The target is a DUF4240 domain-containing protein from the bacterial family Polyangiaceae, and the sequence used here may be just one domain of it. Its binding site is a mostly helical surface where small and nonpolar side chains lie among charged ones. The binder was a 72-residue minibinder. All structures and outcomes described here were predicted by computation, and none was measured in an experiment.

Target sequence: MEDEQPFRPTDISEWFWTLIRKAGKNRETLRALLSTLSRDEIHRFHREFEDASVELQTDPFLQHIDEDESEDGVEDIANWVVSQGFEVYQDVWDHPSHIPPHVDVGNREDLYGIAGEVYAARFSQSIGEHEEEDDEENDDDDD

Starting binder: MSPEEYFKSLSPEELEEYIESLEGQKNNITEEVLVLVSTALTKAKTEEQQQRLLKAIQRYRPDIWRFLFEDN

Structure prediction before any mutation:
């Protein structure tokens, strides 16, 4: 049985990268954009952000990050790269040594978490408890 | 008090009026304006409240509306 195809930056939708670009590294711009989307779309944005970020949190990128960075620090770096948009993300993907070795904690350009904040504020529910309309549980078995 | 704290203290109606008061200002879209708009949209819990705010933005600050919702 063949494995799933390896991840590519274009597996993250053009829709997602367009929203990131429109946000212009500004958290409040993204908040405004996401506040006008449906519940499912806000969740989709959150999921695509995490999908893109997690791919940068392992080798070959991890070996270029400062050795004293915690797991949370590695995540912050990956989230920062996603927040910079498709061109920066693709450049890092193609050239792992371009990943920043650290980023400032609390950087206002980091866009991770905004979807969760909007979702919670609008729907009074954690985004992690999201259930899509008419969708059954995903049949993905990743033991 | 930060702009975020101030705007969060306002009612949706007060936020809409604040947006309307920006008509004709020849300002860049500043961080303070973005906080105002994002706060208003987040506090608009009903579809009707959201539509009123979106129409107010489009009418009184079409530059903000285009910045957020049209291709650039």

In the starting model, the binder's third helix lay along the target's E28, R31 and A32, while its fifth helix covered the target's T29, L33 and T36. Hydrogen bonds reached the target's K22, N26, S35 and A121. Each trial altered the best design so far, called the reference, and was compared with it. Changes always refer to binder positions.

The first trial, L41->S, was expected to reduce affinity sharply. Binder L41, in the third helix, had rested against the target's A32, and with serine there the complex could not be modelled with confidence. Alanine offers a small nonpolar surface that leucine can reach and cover. Serine is shorter and polar, so it probably left that surface uncovered. The starting design remained the reference.

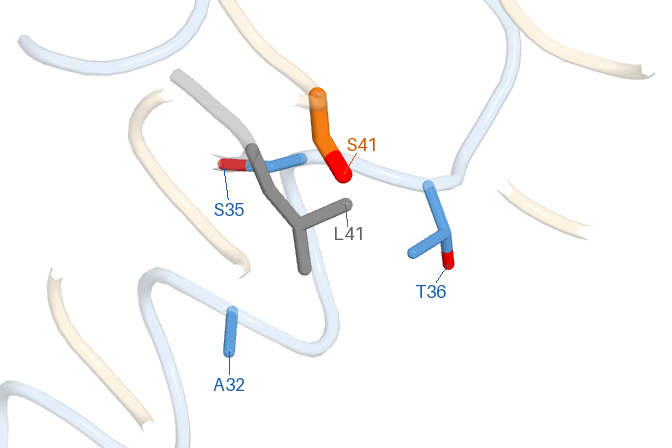
L41->S beside the target's A32, S35 and T36, with the old side chain in gray, the new one in orange and target residues in blue. Only one of the repeated predictions is pictured each time, with dashes for its possible hydrogen bonds; the description keeps to bonds found in a majority of the models.

With Q50->D/F67->T, predicted affinity fell steeply. Binder Q50, in the fourth helix, had formed a hydrogen bond to the backbone of the target's S35, and binder F67, in the fifth, had leaned on the target's T29. The variant had no reliable placement. Aspartate is shorter than glutamine and cannot donate a hydrogen bond in its usual charged state, while threonine offers much less surface than phenylalanine. Either could have done the damage, and both were discarded.

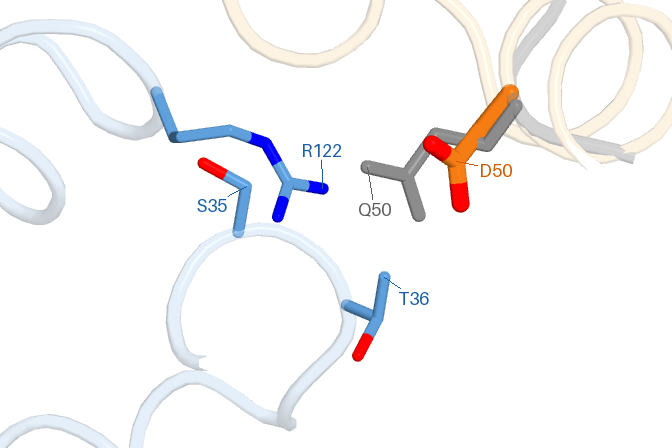
Q50->D near the target's S35, T36 and R122, with the variant laid onto the reference's pose.

L68->R brought a large expected loss of affinity. In the binder's fifth helix, L68 had sat against the target's A32 and L33, and the arginine variant yielded no trustworthy binding arrangement. Those target side chains are pure hydrocarbon and cannot compensate a charged group for the water it gives up on burial, which is the likely reason. Leucine stayed.

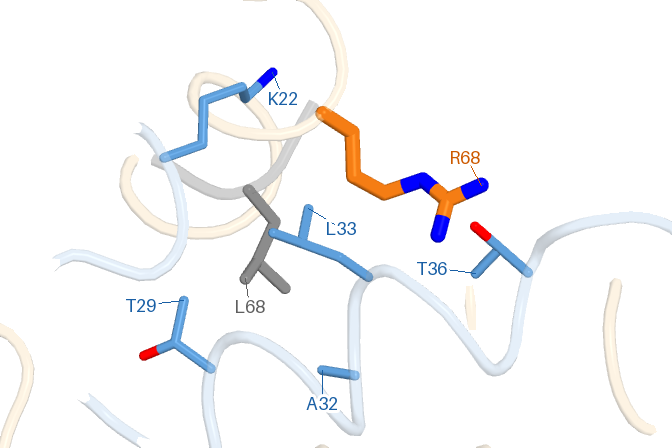
L68->R among the target's K22, T29, A32, L33 and T36, with the variant superposed on the reference's pose.

The next trial, V35->E, was predicted to weaken binding greatly. Binder V35, in the third helix, had made contact with the target's E28, and the glutamate variant could not be docked convincingly. A nonpolar side chain can lie along the carbon stem of a glutamate, whereas a second glutamate brings negative charges together. Repulsion is a plausible cause, and the change was dropped.

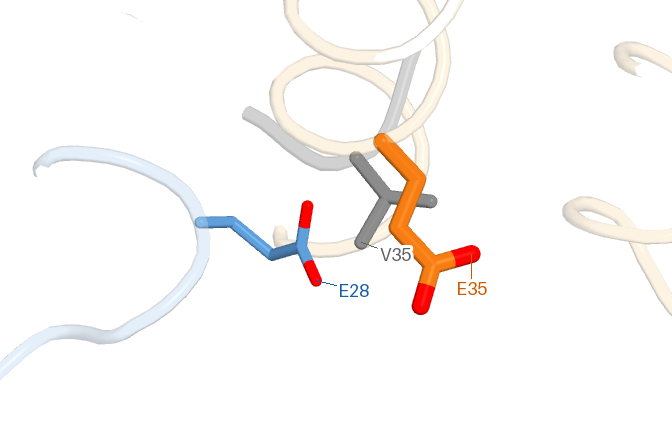
V35->E next to the target's E28.

N27->G/E31->I was expected to enhance affinity. Binder position 27, in a loop, had no lasting contact with the target as either asparagine or glycine. In the third helix, binder E31 had formed a hydrogen bond to the target's N26, and the isoleucine settled against the target's E28 instead. Trading an acid for a nonpolar group beside E28 may have outweighed the lost bond. Glycine could also have helped the loop turn, so the gain cannot be assigned to either change alone. Both entered the reference.

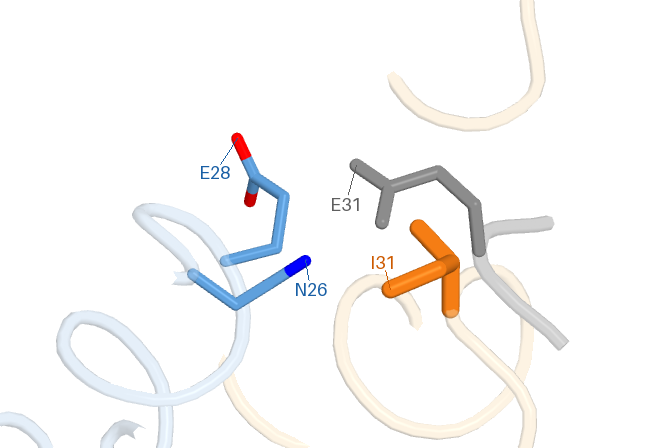
E31->I with the target's N26 and E28.

Tried again on this new reference, V35->E produced a steep drop in predicted affinity. As before, the binder's valine had touched the target's E28, and the glutamate left the binding mode uncertain. The binder's E31 was gone by then, so the earlier result was probably not just a matter of too many acids on that helix. Position 35 itself seemed unsuited to a negative charge, and valine was retained.

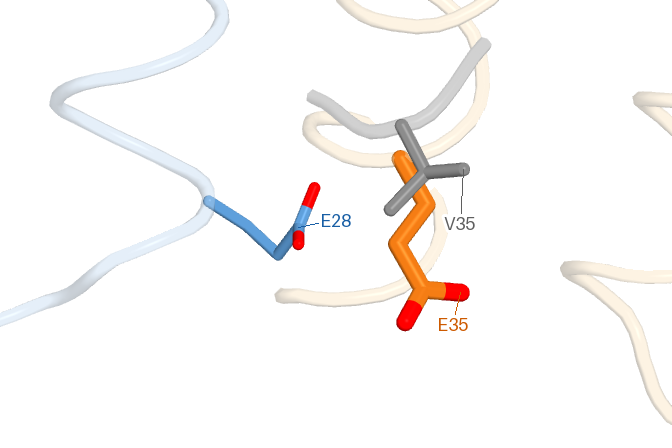
V35->E in the updated reference, beside the target's E28.

For K45->Y, the expectation was reduced affinity. Binder K45, in the loop after the third helix, had formed a hydrogen bond to the backbone of the target's A121, while tyrosine made no persistent contact. Lysine's flexible chain can bring its amino group to an exposed backbone oxygen. The stiffer ring apparently could neither copy this nor find a surface to lie on, so lysine was kept.

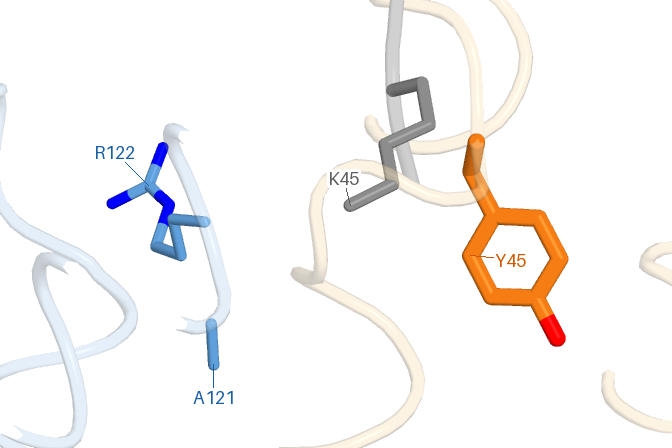
K45->Y near the target's A121 and R122.

Q50->W raised the predicted affinity. In the reference at this stage, binder Q50 only grazed the target's R122. Tryptophan formed a hydrogen bond to the backbone of the target's S35 and fitted against its T36, L37 and R122. The indole ring combines an NH donor with a broad, flat face, which probably let it satisfy the backbone and cover the surrounding side chains at once.

The rest of the interface shifted too. Binder L34, V37 and L54 gained contacts with the target's E28, A32 and T36, respectively. Binder V35 left the target's E28, binder S38 left its A32, and binder K45 lost the bond to its A121, which was evidently dispensable in this setting. W50 was carried forward.

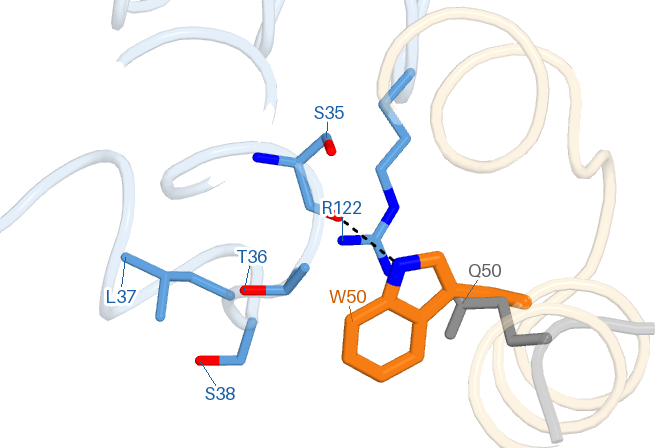
Q50->W among the target's S35, T36, L37, S38 and R122.

L34->F was expected to lower affinity. Binder L34, in the third helix, had lain against the target's E28 and T29, whereas phenylalanine touched T29 and A32. Binder V35 and S38 regained their contacts with the target's E28 and A32, and the backbone of binder F67 bonded to the target's K22. However, binder W50 lost the target's L37 and binder F69 lost its L33. The larger ring may have nudged the binder away from those leucines, though such a mixed exchange gives no firm explanation. The reference kept L34.

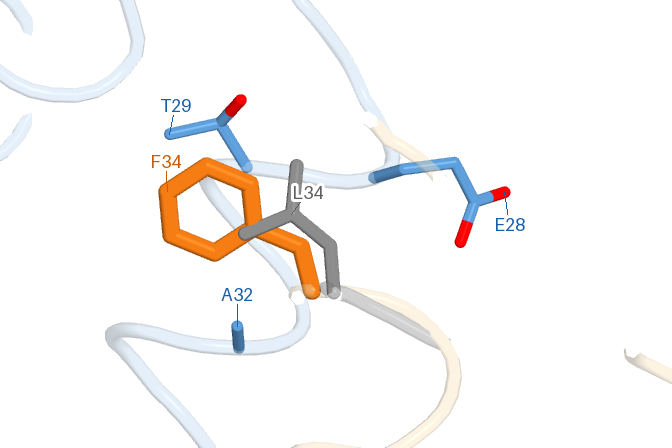
L34->F beside the target's E28, T29 and A32.

A large decline in expected affinity followed S38->D/E70->Y. Binder S38, in the third helix, had pressed against the target's R31, and binder E70, in the terminal loop, had bonded through its backbone to the target's K22. No dependable complex emerged for the variant. Aspartate might seem a natural partner for arginine, but a charge in a tight space between helices can cost more than it returns. Tyrosine also removed a negative charge near K22 and added bulk. The effects could not be separated, and neither change was adopted.

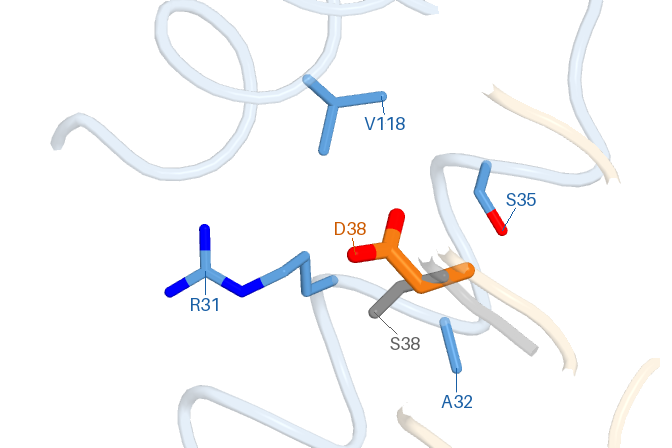
S38->D with the target's R31, A32, S35 and V118.

L41->V/E70->S was predicted to cut affinity substantially. By then binder L41 rested on the target's S35 and T36, and the backbone of binder E70 still held the target's K22. The variant's position on the target was unresolved. Valine is nonpolar but shorter than leucine and less favorable in a helix, so insufficient reach would fit both this result and the earlier serine. The replacement of E70 may also have mattered, although a backbone bond needs no particular side chain. The reference was unchanged.

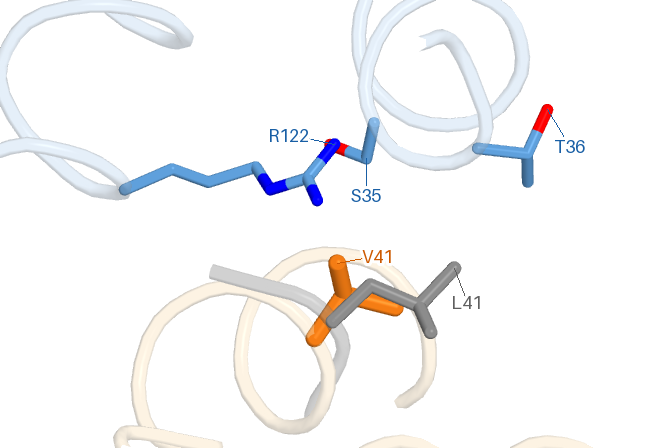
L41->V near the target's S35, T36 and R122.

S38->A improved the expected affinity. The binder's serine had contacted the target's R31, and alanine contacted both R31 and A32. Alanine favors helices and has no hydroxyl to satisfy, so it probably suited the close approach of binder and target here. Elsewhere, binder V35 returned to the target's E28, and binder F67 gained contact with its T29 and a backbone bond to its K22. Binder L34, V37 and F69 gave up contacts with the target's E28, A32 and L33, respectively. The alanine variant became the reference.

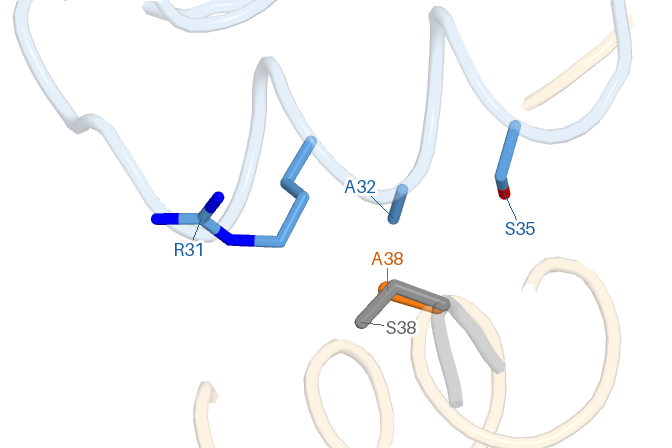
S38->A beside the target's R31, A32 and S35.

Under L34->I/L41->W, modelled affinity dropped heavily. Both positions lie in the binder's third helix, where L34 had covered the target's T29 and A32, and L41 its S35 and T36. The variant could not be placed with any certainty. Tryptophan may have been too bulky for leucine's space, and isoleucine, which branches closer to the backbone, may have fitted poorly as well. Both leucines were retained, with the cause left open.

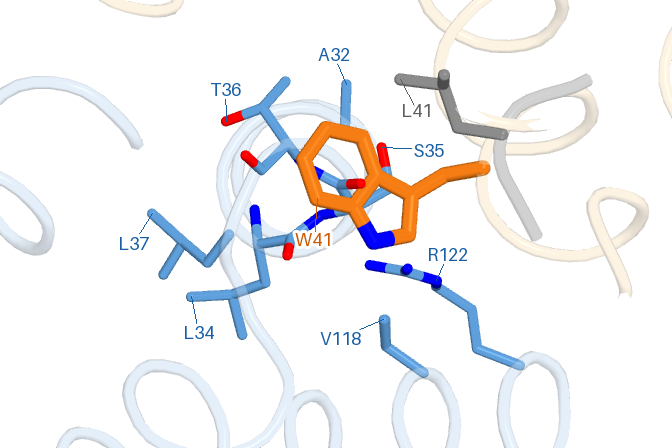
L41->W among the target's A32, L34, S35, T36, L37, V118 and R122, with the variant laid onto the reference's pose.

The trial of F69->M gave a gain in predicted affinity. At this position in the binder's fifth helix, phenylalanine and methionine both touched the target's T36. Meanwhile binder L41 lost contact with that threonine, and binder L68 lost a backbone hydrogen bond to the target's K22. These contacts do not account for the gain, though a flexible methionine may adapt to the surface more easily than a rigid ring. M69 joined the reference.

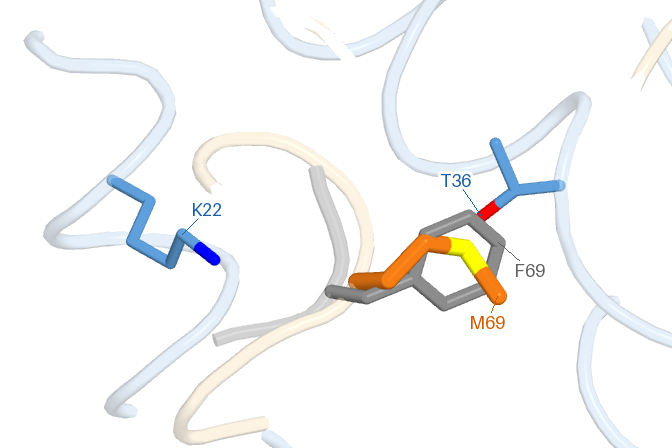
F69->M with the target's K22 and T36.

E4->K left expected affinity about the same. Binder E4, in the first helix, had been close to the like-charged E28 of the target. Lysine formed a salt bridge with E28 but also came near the target's positive R31. Attraction and repulsion may have cancelled, and charge pairs exposed to water often contribute little anyway. The reference kept E4.

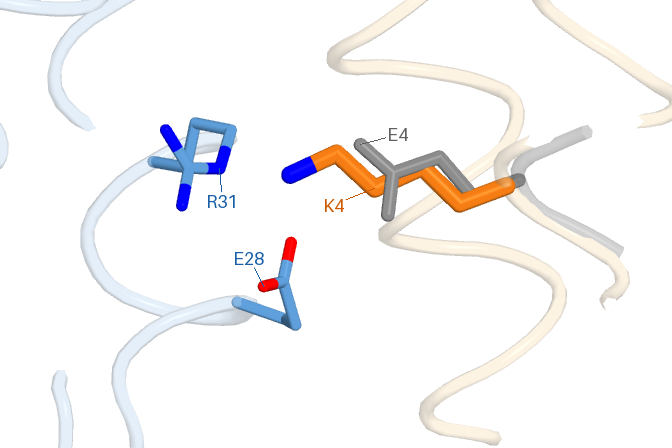
E4->K near the target's E28 and R31.

With V35->I, predicted affinity hardly moved. The binder's valine and isoleucine both lay against the target's E28, and the extra carbon reached no new partner. Alongside the glutamate results, this suggests that nonpolar character mattered more at this position than a small difference in size. Valine stayed.

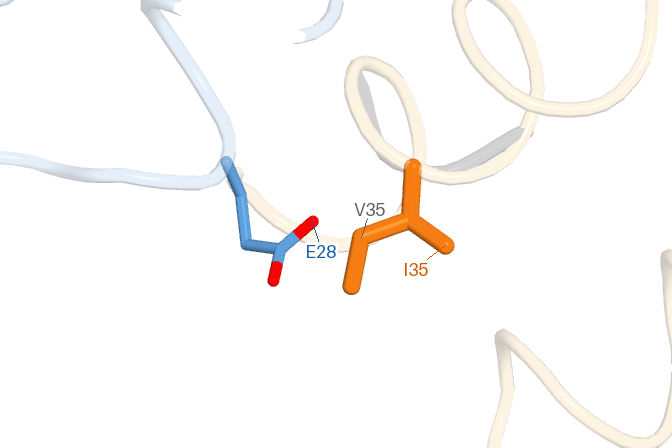
V35->I next to the target's E28.

Q25->E made no appreciable difference to expected affinity. Neither side chain at this binder loop position kept up any contact with the target. The added charge, so costly in the predictions at position 35, was presumably tolerated because it lay away from the interface. It was not carried forward.

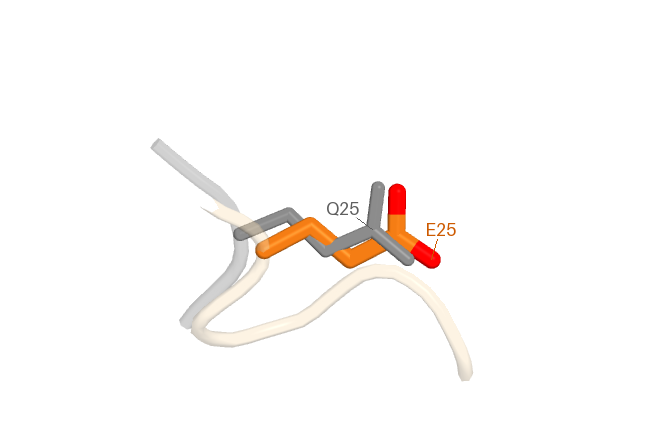
Q25->E, with no target residue close enough to be drawn.

The best design overall carried N27->G/E31->I/S38->A/Q50->W/F69->M. It was expected to bind far more strongly than the starting design, and its interface was modelled with confidence.

Final binder: MSPEEYFKSLSPEELEEYIESLEGQKGNITIEVLVLVATALTKAKTEEQWQRLLKAIQRYRPDIWRFLMEDN

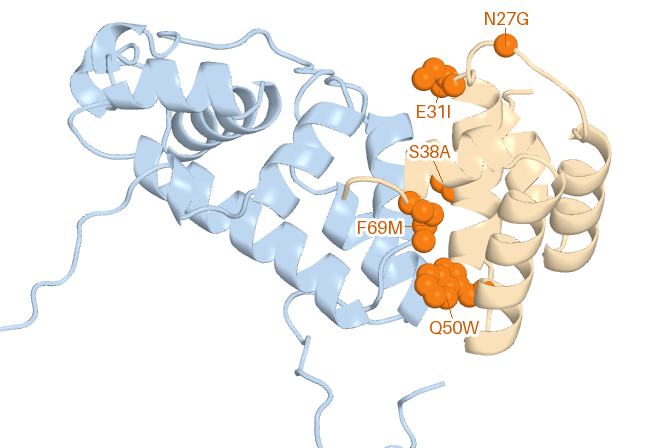
The whole final complex, with the target in pale blue, the binder in pale orange and the side chains that differ from the start as orange spheres.

For this target, the predictions favored a largely nonpolar binder face laid along the target's E28 to L37. In the binder's third helix, that meant I31 and a valine or isoleucine at 35 against the target's E28, leucine at 34 over its T29 and A32, a small alanine at 38 against its R31 and A32, and leucine at 41 by its S35. Binder T42 met the target's A121 and R122, though it was never varied. Tryptophan was favored at binder position 50, bonding to the target's S35 backbone while covering its T36, L37 and R122. Binder L54, F67, L68 and M69 completed the cover of the target's T29, A32, L33 and T36, and the backbones of binder F67 and E70 held the target's K22.

The predictions most clearly disfavored glutamate at binder position 35, serine at 41 and arginine at 68, and less strongly phenylalanine at 34 and tyrosine at 45. Aspartate at 38 or 50, valine or tryptophan at 41, isoleucine at 34, threonine at 67 and replacements of E70 appeared only in pairs that fared badly, so they remain suspect without being individually ruled out. Charge changes at the edge of the site or beyond it offered little, and the models generally preferred well-fitted, uncharged side chains within the interface.